The surface covered by this binder lay around the Cys-Pro-Tyr-Cys motif of a glutaredoxin domain-containing protein from a Vulcanimicrobiota bacterium. It took in the start of a helix, the loop leading into it and neighbouring loops, including the end of the chain.

Target sequence: MEETTIYTKPGCPYCAAAMDDFRTRKVAFRQVDVQHDLTAREEMRRLSGGLRVPTIVHPDGKVDVGFDGF

Starting binder, a 75-residue minibinder: SLREKMKEKLGPYFEKFVKRIVEEAGATSLEEAEKAIEEAVEEQANDDWPEEEKEDFLFVAKEILKEYLKEKLLQ

Modelled complex:
């Protein structure tokens, strides 16, 4: 896996802030919508233990839940 | 406080959230806009947020809504 994956919901302020941070730091990422993609939502639950967005999966497989202390 | 942190760090994103929700709902009054914001916050929380966080998120969103509507009415 060569890029960061961020699991998001449409309009989420936490998610928007995280993605802007990635853009500023020039981190390649792909966004995955967990509101409308039930398979992706189940995958996020498996990886993070919940449905909280954003959930960030790094190229090395590390999973971060939340952004910047939220 | 969490409310202060949200406003400081996330203000522009809350503004976008509020604007999108009001425009998508077609709200024509503060009451309609507040209902739309409340529904949107419930959807974002999805039963995974602590109640205190949801309350603070909603407080910040409603505060920003009032500023947005004030600016819109003055135009």
């Amino acid at each position: 896996m060569e890029e960061t994956t961020i699991y998001t919901k449409p309009g989420c302020p936490y998610c928007a802030a995280a993605m802007d941070d990635f853009r500023t730091r020039k981190v390649a990422f792909r966004q995955v919508d967990v509101q409308h993609d039930l398979t992706a939502r189940e995958e996020m639950r498996r990886l993070s233990g919940g449905l909280r967005v954003p959930t960030i999966v790094h190229p090395d497989g590390k999973v971060d839940v939340g952004f910047d202390g939220f | 406080s969490l409310r202060e942190k949200m406003k400081e760090k996330l203000g522009p994103y809350f503004e976008k959230f509020v604007k999108r929700i009001v425009e998508e709902a077609g709200a024509t009054s503060l009451e309609e806009a507040e209902k739309a914001i409340e529904e949107a916050v419930e959807e974002q929380a999805n039963d995974d947020w602590p109640e205190e966080e949801k309350e603070d998120f909603l407080f910040v969103a409603k505060e920003i809504l009032k500023e947005y509507l004030k600016e819109k009415l003055l135009q």

The binder's first helix ran across the target's Pro13, Tyr14 and Phe70. Its second helix met the Lys9 to Cys12 loop and Gln35, while the following loop and third helix faced Leu51, Arg52, Pro13 and Tyr14. Every structure and outcome described here was computed rather than measured. Each design was made by swapping binder residues in the current lead, the best design up to that point.

For the p.Lys5Ile/p.Lys9Phe/p.Gln44Phe/p.Asn46Tyr design, predicted binding deteriorated. The binder's Lys9 had formed a salt bridge with the target's Asp68, and its Gln44 had hydrogen-bonded to the target's Lys9 and Pro10. Neither phenylalanine kept those links, and Ile5 only grazed the target's Phe70. New contacts, including Tyr46 against the target's Leu51, apparently did not compensate, though no single swap could be blamed.

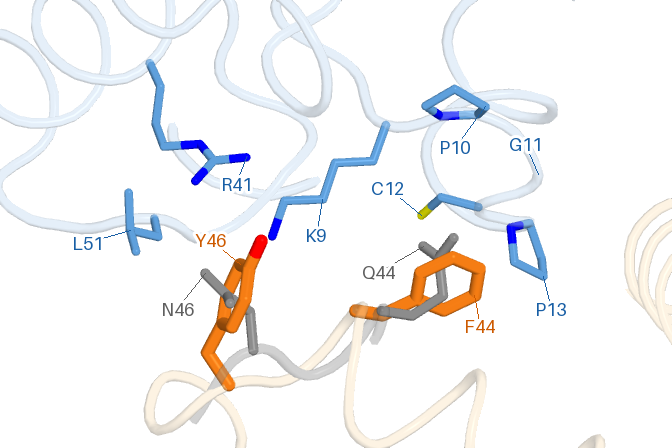
The p.Gln44Phe and p.Asn46Tyr swaps with target Lys9 to Pro13 and Leu51, showing old side chains in gray, new ones in orange and target residues in blue. Throughout, dashed lines are the polar contacts of just the one model drawn; the text follows the consensus of the predictions, so the two can differ.

Given p.Phe57His, the binder was expected to bind far worse. Phe57, on the third helix, had rested against the target's Pro13 and Tyr14, and with histidine the binder could not be placed reliably. A smaller, more polar ring was probably a poor partner for those two rings.

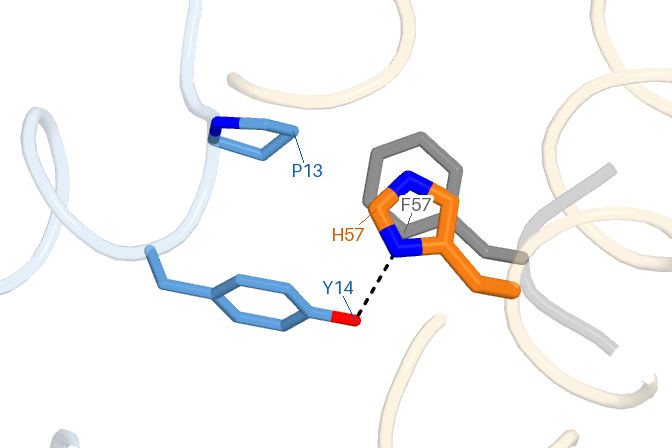
The p.Phe57His swap beside target Pro13 and Tyr14.

In the modelled complex, p.Phe17Thr was a strongly affinity-reducing change. The first helix's Phe17 had covered the target's Pro13, and no dependable binding mode emerged without it. Aromatic faces stack well on proline, and short, polar threonine presumably could not supply that cover.

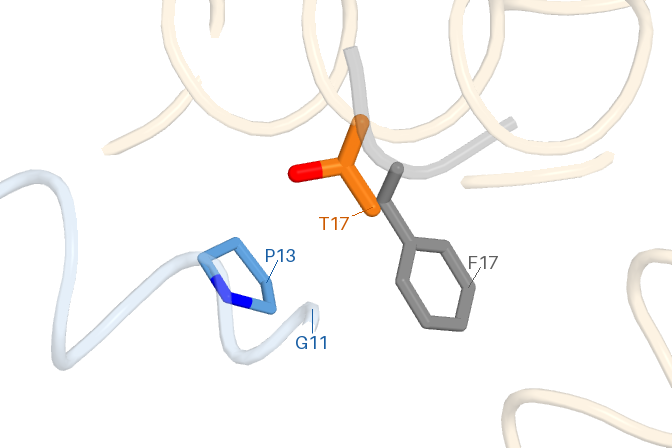
The p.Phe17Thr swap near target Gly11 and Pro13.

The p.Leu10Met/p.Arg20Ile/p.Gln44Arg/p.Pro50Asp design was predicted to bind much less tightly than the current lead. Its position on the target was uncertain. Binder Leu10 had lain against the target's Tyr14 and Phe70, and Gln44 had gripped the Lys9 loop, whereas Arg20 and Pro50 had been peripheral. The first two were thus plausible sources of the loss, but neither was tested alone.

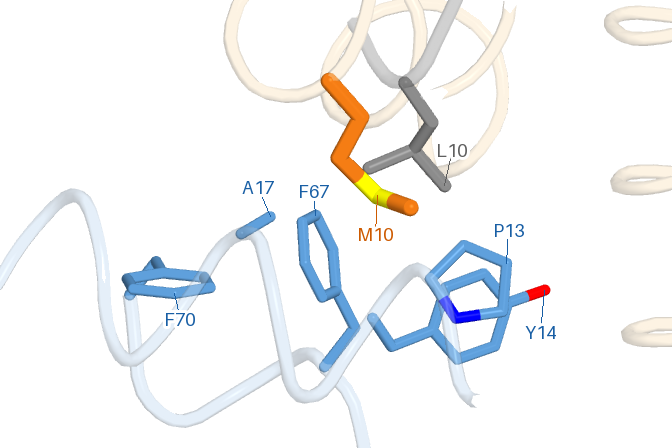
The p.Leu10Met swap among target Pro13, Tyr14, Phe67 and Phe70.

With p.Leu10Arg/p.Arg20His/p.Pro50Ser/p.Glu53Lys, the binder fell far short of the current lead in the predictions. No trustworthy complex was obtained. Arg10 put a charge where leucine had met the target's aromatic rings, and Lys53 reversed the charge of a glutamate that had paired with the target's Arg52 and hydrogen-bonded to its Tyr14. Either could have been costly.

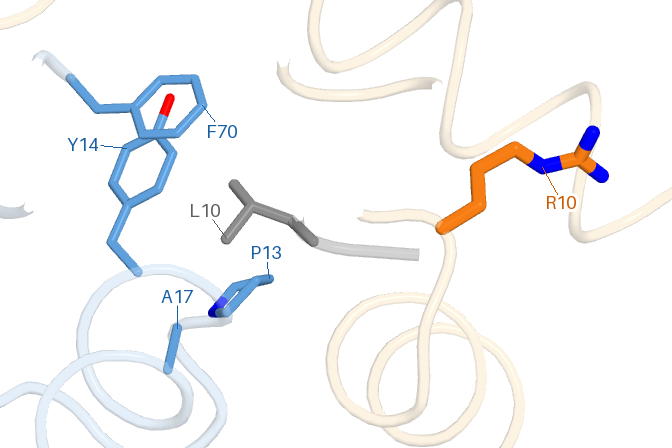
The p.Leu10Arg swap, overlaid on the earlier design's pose, with target Pro13, Tyr14 and Phe70.

After p.Tyr13Phe, the binder showed a large loss in computed affinity. Its Tyr13 had lain along the target helix, touching Pro13, Ala16, Ala17 and Asp20 and hydrogen-bonding to that aspartate. Removing only the hydroxyl left the binding mode unresolved, which suggested that this bond helped to fix the first helix in place.

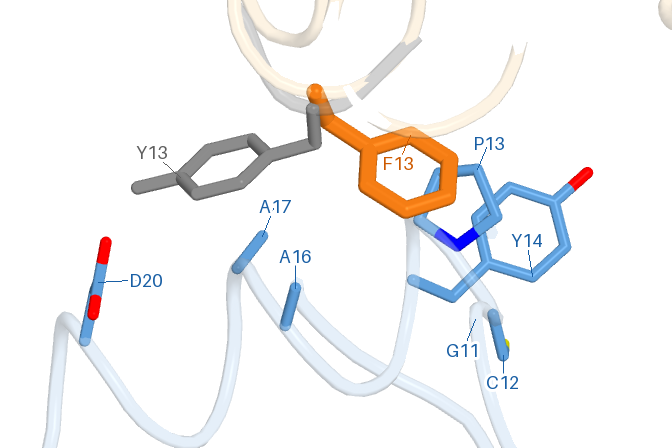
The p.Tyr13Phe swap, overlaid on the earlier design's pose, with target Pro13, Ala16, Ala17 and Asp20.

For p.Leu2Met/p.Leu10Ile/p.Phe17Ile/p.Gln44Asn, modelled binding deteriorated sharply. These mostly conservative swaps reshaped the side chains facing the target's Phe70, Tyr14 and Pro13 and shortened the amide at its Lys9 loop. No convincing placement resulted. Losing the Phe17 ring may have mattered, as with threonine, but the effects could not be separated.

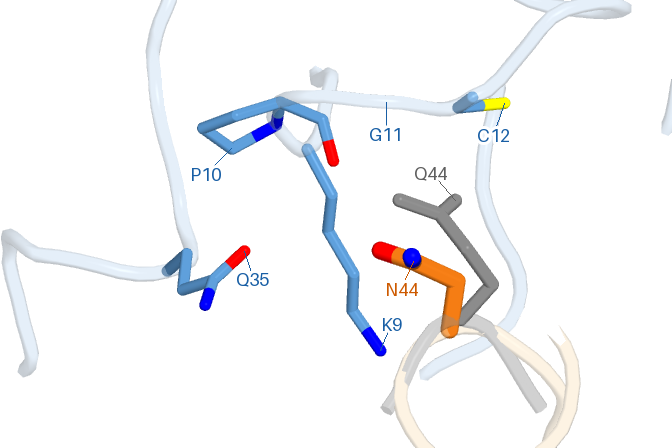
The p.Gln44Asn swap beside target Lys9 to Cys12 and Gln35.

A binder carrying p.Pro50Leu was expected to bind worse. Pro50, in the loop before the third helix, had only brushed the target's Arg52, and leucine made no lasting contact. Binder Asp48 gained a backbone hydrogen bond to Arg52, but Glu53 lost its bond to the target's Tyr14. Proline's rigidity may have helped to position its neighbours.

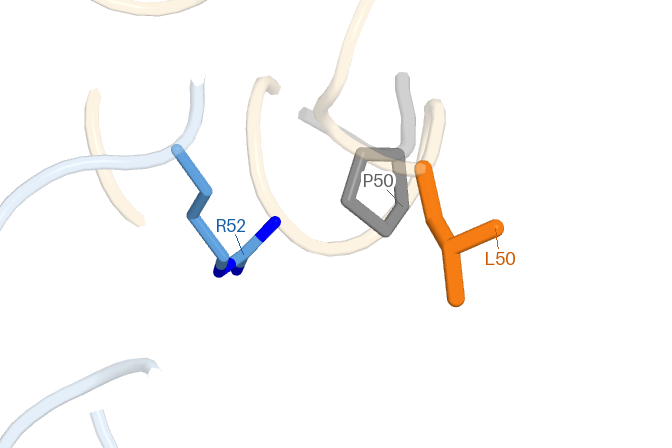
The p.Pro50Leu swap near target Arg52.

According to the predictions, p.Lys5Trp was an affinity-reducing change. Binder Lys5 had leaned on the target's Phe70, and tryptophan reached further, to Tyr14, Phe67 and Asp68 as well. However, the binder's Met6 and Leu10 lost touch with Phe70, Leu10 picked up the target's Phe67, and the salt bridge from binder Lys9 to Asp68 disappeared. The bulky ring seemed to gain its contacts at its neighbours' expense.

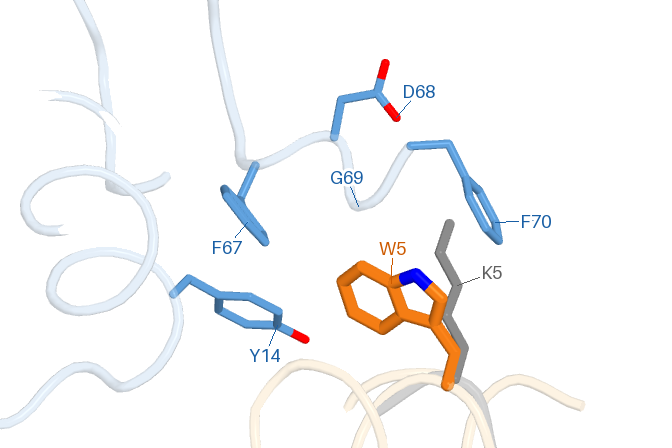
The p.Lys5Trp swap with target Tyr14 and Phe67 to Phe70.

The p.Tyr13Trp design was predicted to bind far less tightly than the current lead. It found no well-defined position on the target. Tryptophan can donate a hydrogen bond, but its wider ring probably could not match tyrosine's fit along the target's Pro13, Ala16 and Ala17 while also reaching Asp20.

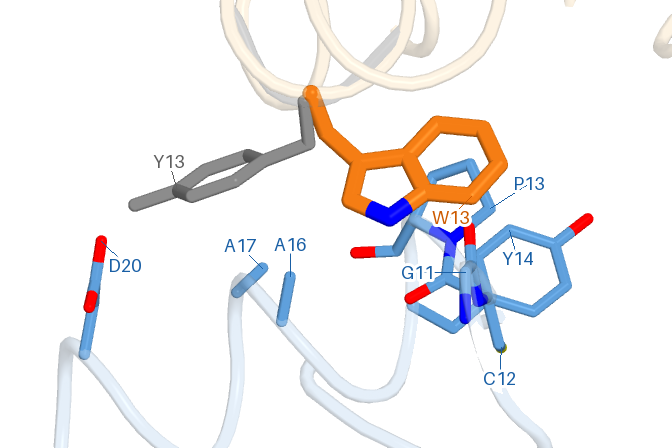
The p.Tyr13Trp swap, overlaid on the earlier design's pose, with target Pro13, Ala16, Ala17 and Asp20.

With p.Phe57Met, the modelled binder underperformed the current lead. Methionine still touched the target's Pro13 and Tyr14, and binder Met6, Phe14 and Trp49 picked up packing contacts. Yet the hydrogen bonds from binder Gln44 to the target's Pro10 backbone and from Glu53 to its Tyr14 were lost. A flexible chain seemed to hold this region less precisely than the phenyl ring.

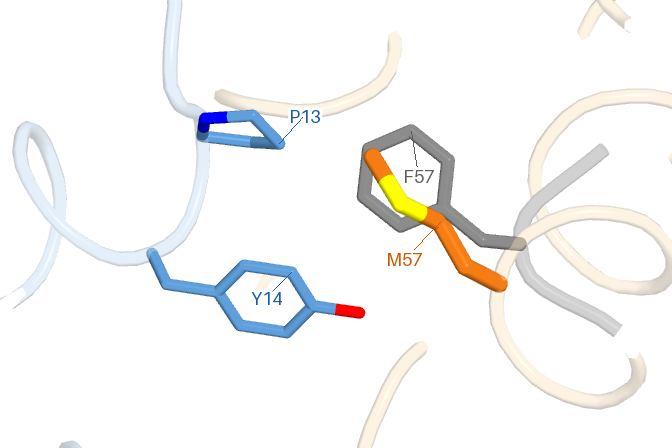
The p.Phe57Met swap against target Pro13 and Tyr14.

After p.Leu2Met/p.Glu4Leu/p.Lys5Arg/p.Val41Ser, the binder showed a gain in predicted affinity, and this design became the current lead. Arg5 kept lysine's contact with the target's Phe70 and added a salt bridge to Asp68 and a hydrogen bond to that residue's backbone. Met2 sat on Phe70 as leucine had, while positions 4 and 41 stayed clear of the target. Arginine's long reach and hydrogen-bonding tip offered the most visible explanation, although it was never tested alone. All four swaps were carried forward.

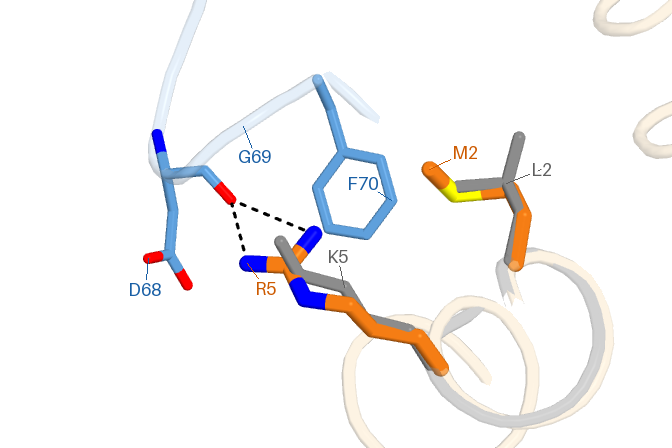
The p.Lys5Arg and p.Leu2Met swaps beside target Asp68, Gly69 and Phe70.

For p.Tyr13Leu/p.Phe14Ala/p.Gln44Lys/p.Asp48Glu, computed binding deteriorated greatly. The binder no longer settled into a credible complex. It had given up two aromatic rings on the target's Pro13, including the tyrosine that bonded to Asp20, and had altered the residues facing the target's Lys9 loop and Leu51. The result fitted the earlier sensitivity of position 13 without isolating it.

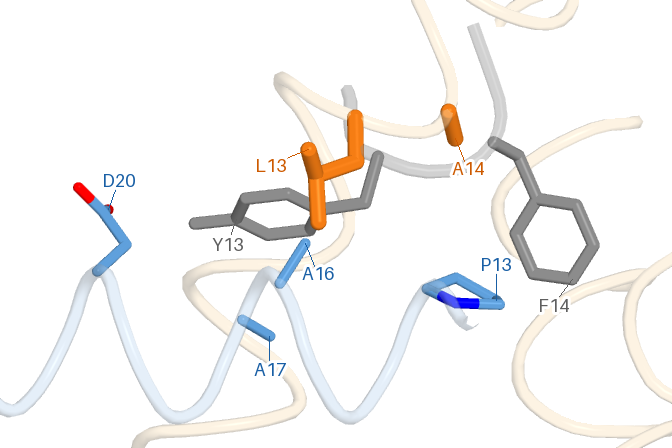
The p.Tyr13Leu and p.Phe14Ala swaps with target Pro13, Ala16, Ala17 and Asp20.

Given p.Asp48Ala, the binder was expected to bind better, and the swap was kept in the new current lead. In the binder's loop, aspartate had touched the target's Leu51, whereas alanine nestled against both Leu51 and Arg52. Binder Glu53 now also packed against the target's Tyr14, and Glu43 traded its packing on Gln35 for a backbone hydrogen bond with the target's Lys9. A methyl group probably suited the leucine better than a carboxylate, which is costly to shield from water, and may have let the loop sit closer.

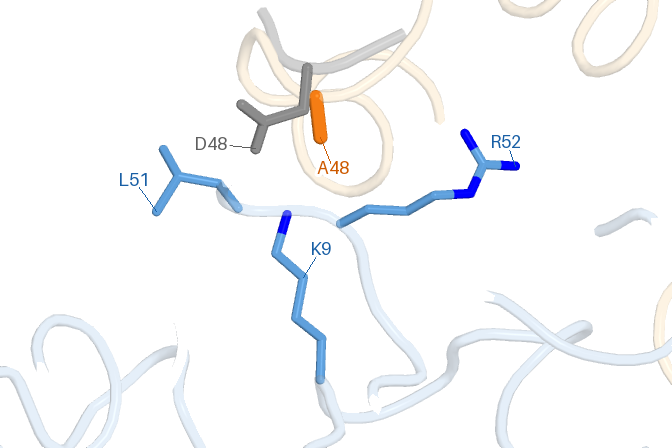
The p.Asp48Ala swap with target Lys9, Leu51 and Arg52.

In the predicted complex, p.Met6Leu was an affinity-reducing change. Binder Met6 had touched the target's Phe70, and leucine reached Tyr14 too, but binder Glu53 stopped packing against that tyrosine. The branched side chain may have disturbed the fit there, though these small shifts did not clearly explain the loss.

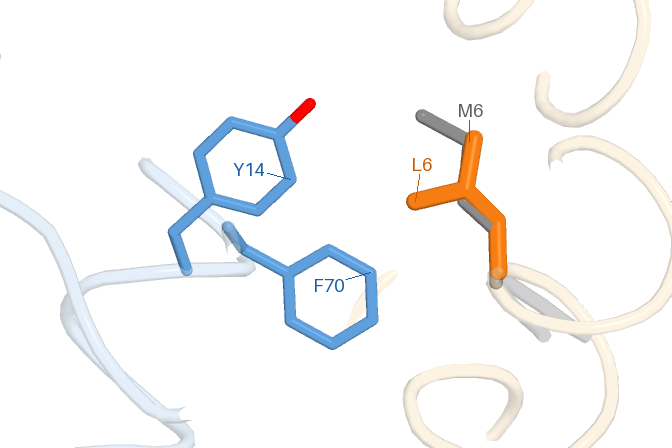
The p.Met6Leu swap with target Tyr14 and Phe70.

The p.Phe57Leu design was predicted to bind much less tightly than the current lead. With leucine in place of the ring on the target's Pro13 and Tyr14, the binder's placement became unreliable. Taken with histidine and methionine, this suggested that the site needed a side chain that was at once large, flat and nonpolar.

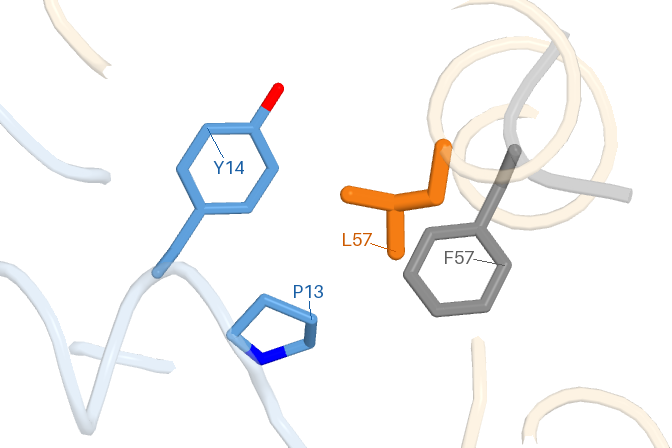
The p.Phe57Leu swap beside target Pro13 and Tyr14.

With p.Arg5Glu/p.Arg20Glu/p.Gln44Tyr/p.Ala48Asp, the binder did far worse than the current lead in the predictions. Glu5 lost arginine's contacts with the target's Asp68 and Phe70, plausibly through repulsion from the aspartate, and Glu20 made no stable contact. Tyr44 still bonded to the target's Pro10 backbone, but the bond to its Lys9 was gone. Asp48 undid the alanine swap, exchanging its packing for a hydrogen bond to the target's Leu51 backbone, and binder Glu53 let go of Tyr14. Several of these changes may have contributed.

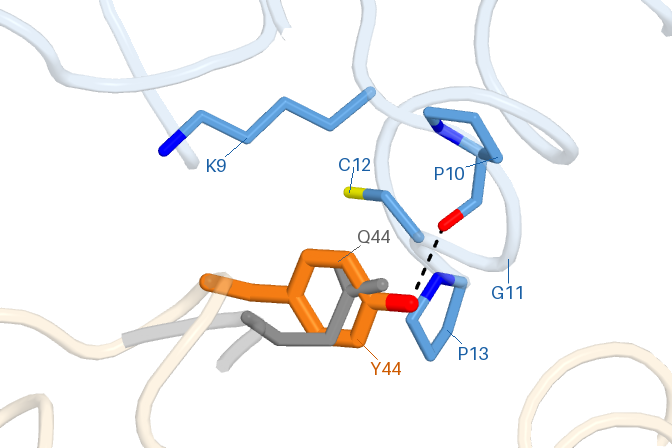
The p.Gln44Tyr swap against target Lys9 to Pro13.

The best design overall carried p.Leu2Met/p.Glu4Leu/p.Lys5Arg/p.Val41Ser/p.Asp48Ala. It was predicted to bind far better than the starting binder, with a confidently modelled interface. In that model, Arg5 retained its hydrogen bond to the target's Asp68 backbone, while the salt bridge to Asp68 came from binder Lys9.

Final binder: SMRLRMKEKLGPYFEKFVKRIVEEAGATSLEEAEKAIEEASEEQANDAWPEEEKEDFLFVAKEILKEYLKEKLLQ

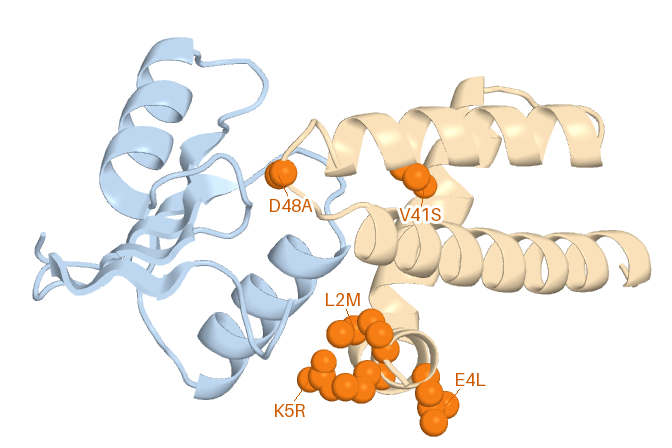
The whole final complex, with the target in pale blue, the binder in pale orange and side chains that differ from the start as orange spheres.

On this target, the predictions favored aromatic cover over Pro13 and Tyr14, supplied by the binder's Tyr13, Phe14, Phe17, Trp49 and Phe57. Single swaps made the clearest case for three of them: tyrosine at 13, with its hydroxyl on the target's Asp20, and phenylalanine at 17 and 57. Around the target's Phe70 and Asp68, the favored arrangement combined nonpolar Met2, Met6 and Leu10 with positively charged Arg5 and Lys9, though only Met6 was compared with an alternative in isolation in that exact arrangement. The binder's loop did best with a small, uncharged Ala48 against the target's Leu51 and Arg52, and with Pro50 retained. The best design also kept Glu43 and Gln44 hydrogen-bonded at the target's Gln35 and Lys9 loop, and Glu53 linking its Tyr14 and Arg52.

The predictions disfavored replacing the aromatic anchors, even with close relatives, or putting a bulky ring at position 5. Designs with a negative charge facing the target's Asp68 or a positive one facing its Arg52 also fared poorly, though always alongside other swaps. Extra packing was no guarantee of better predicted binding when it came at the cost of existing hydrogen bonds or salt bridges.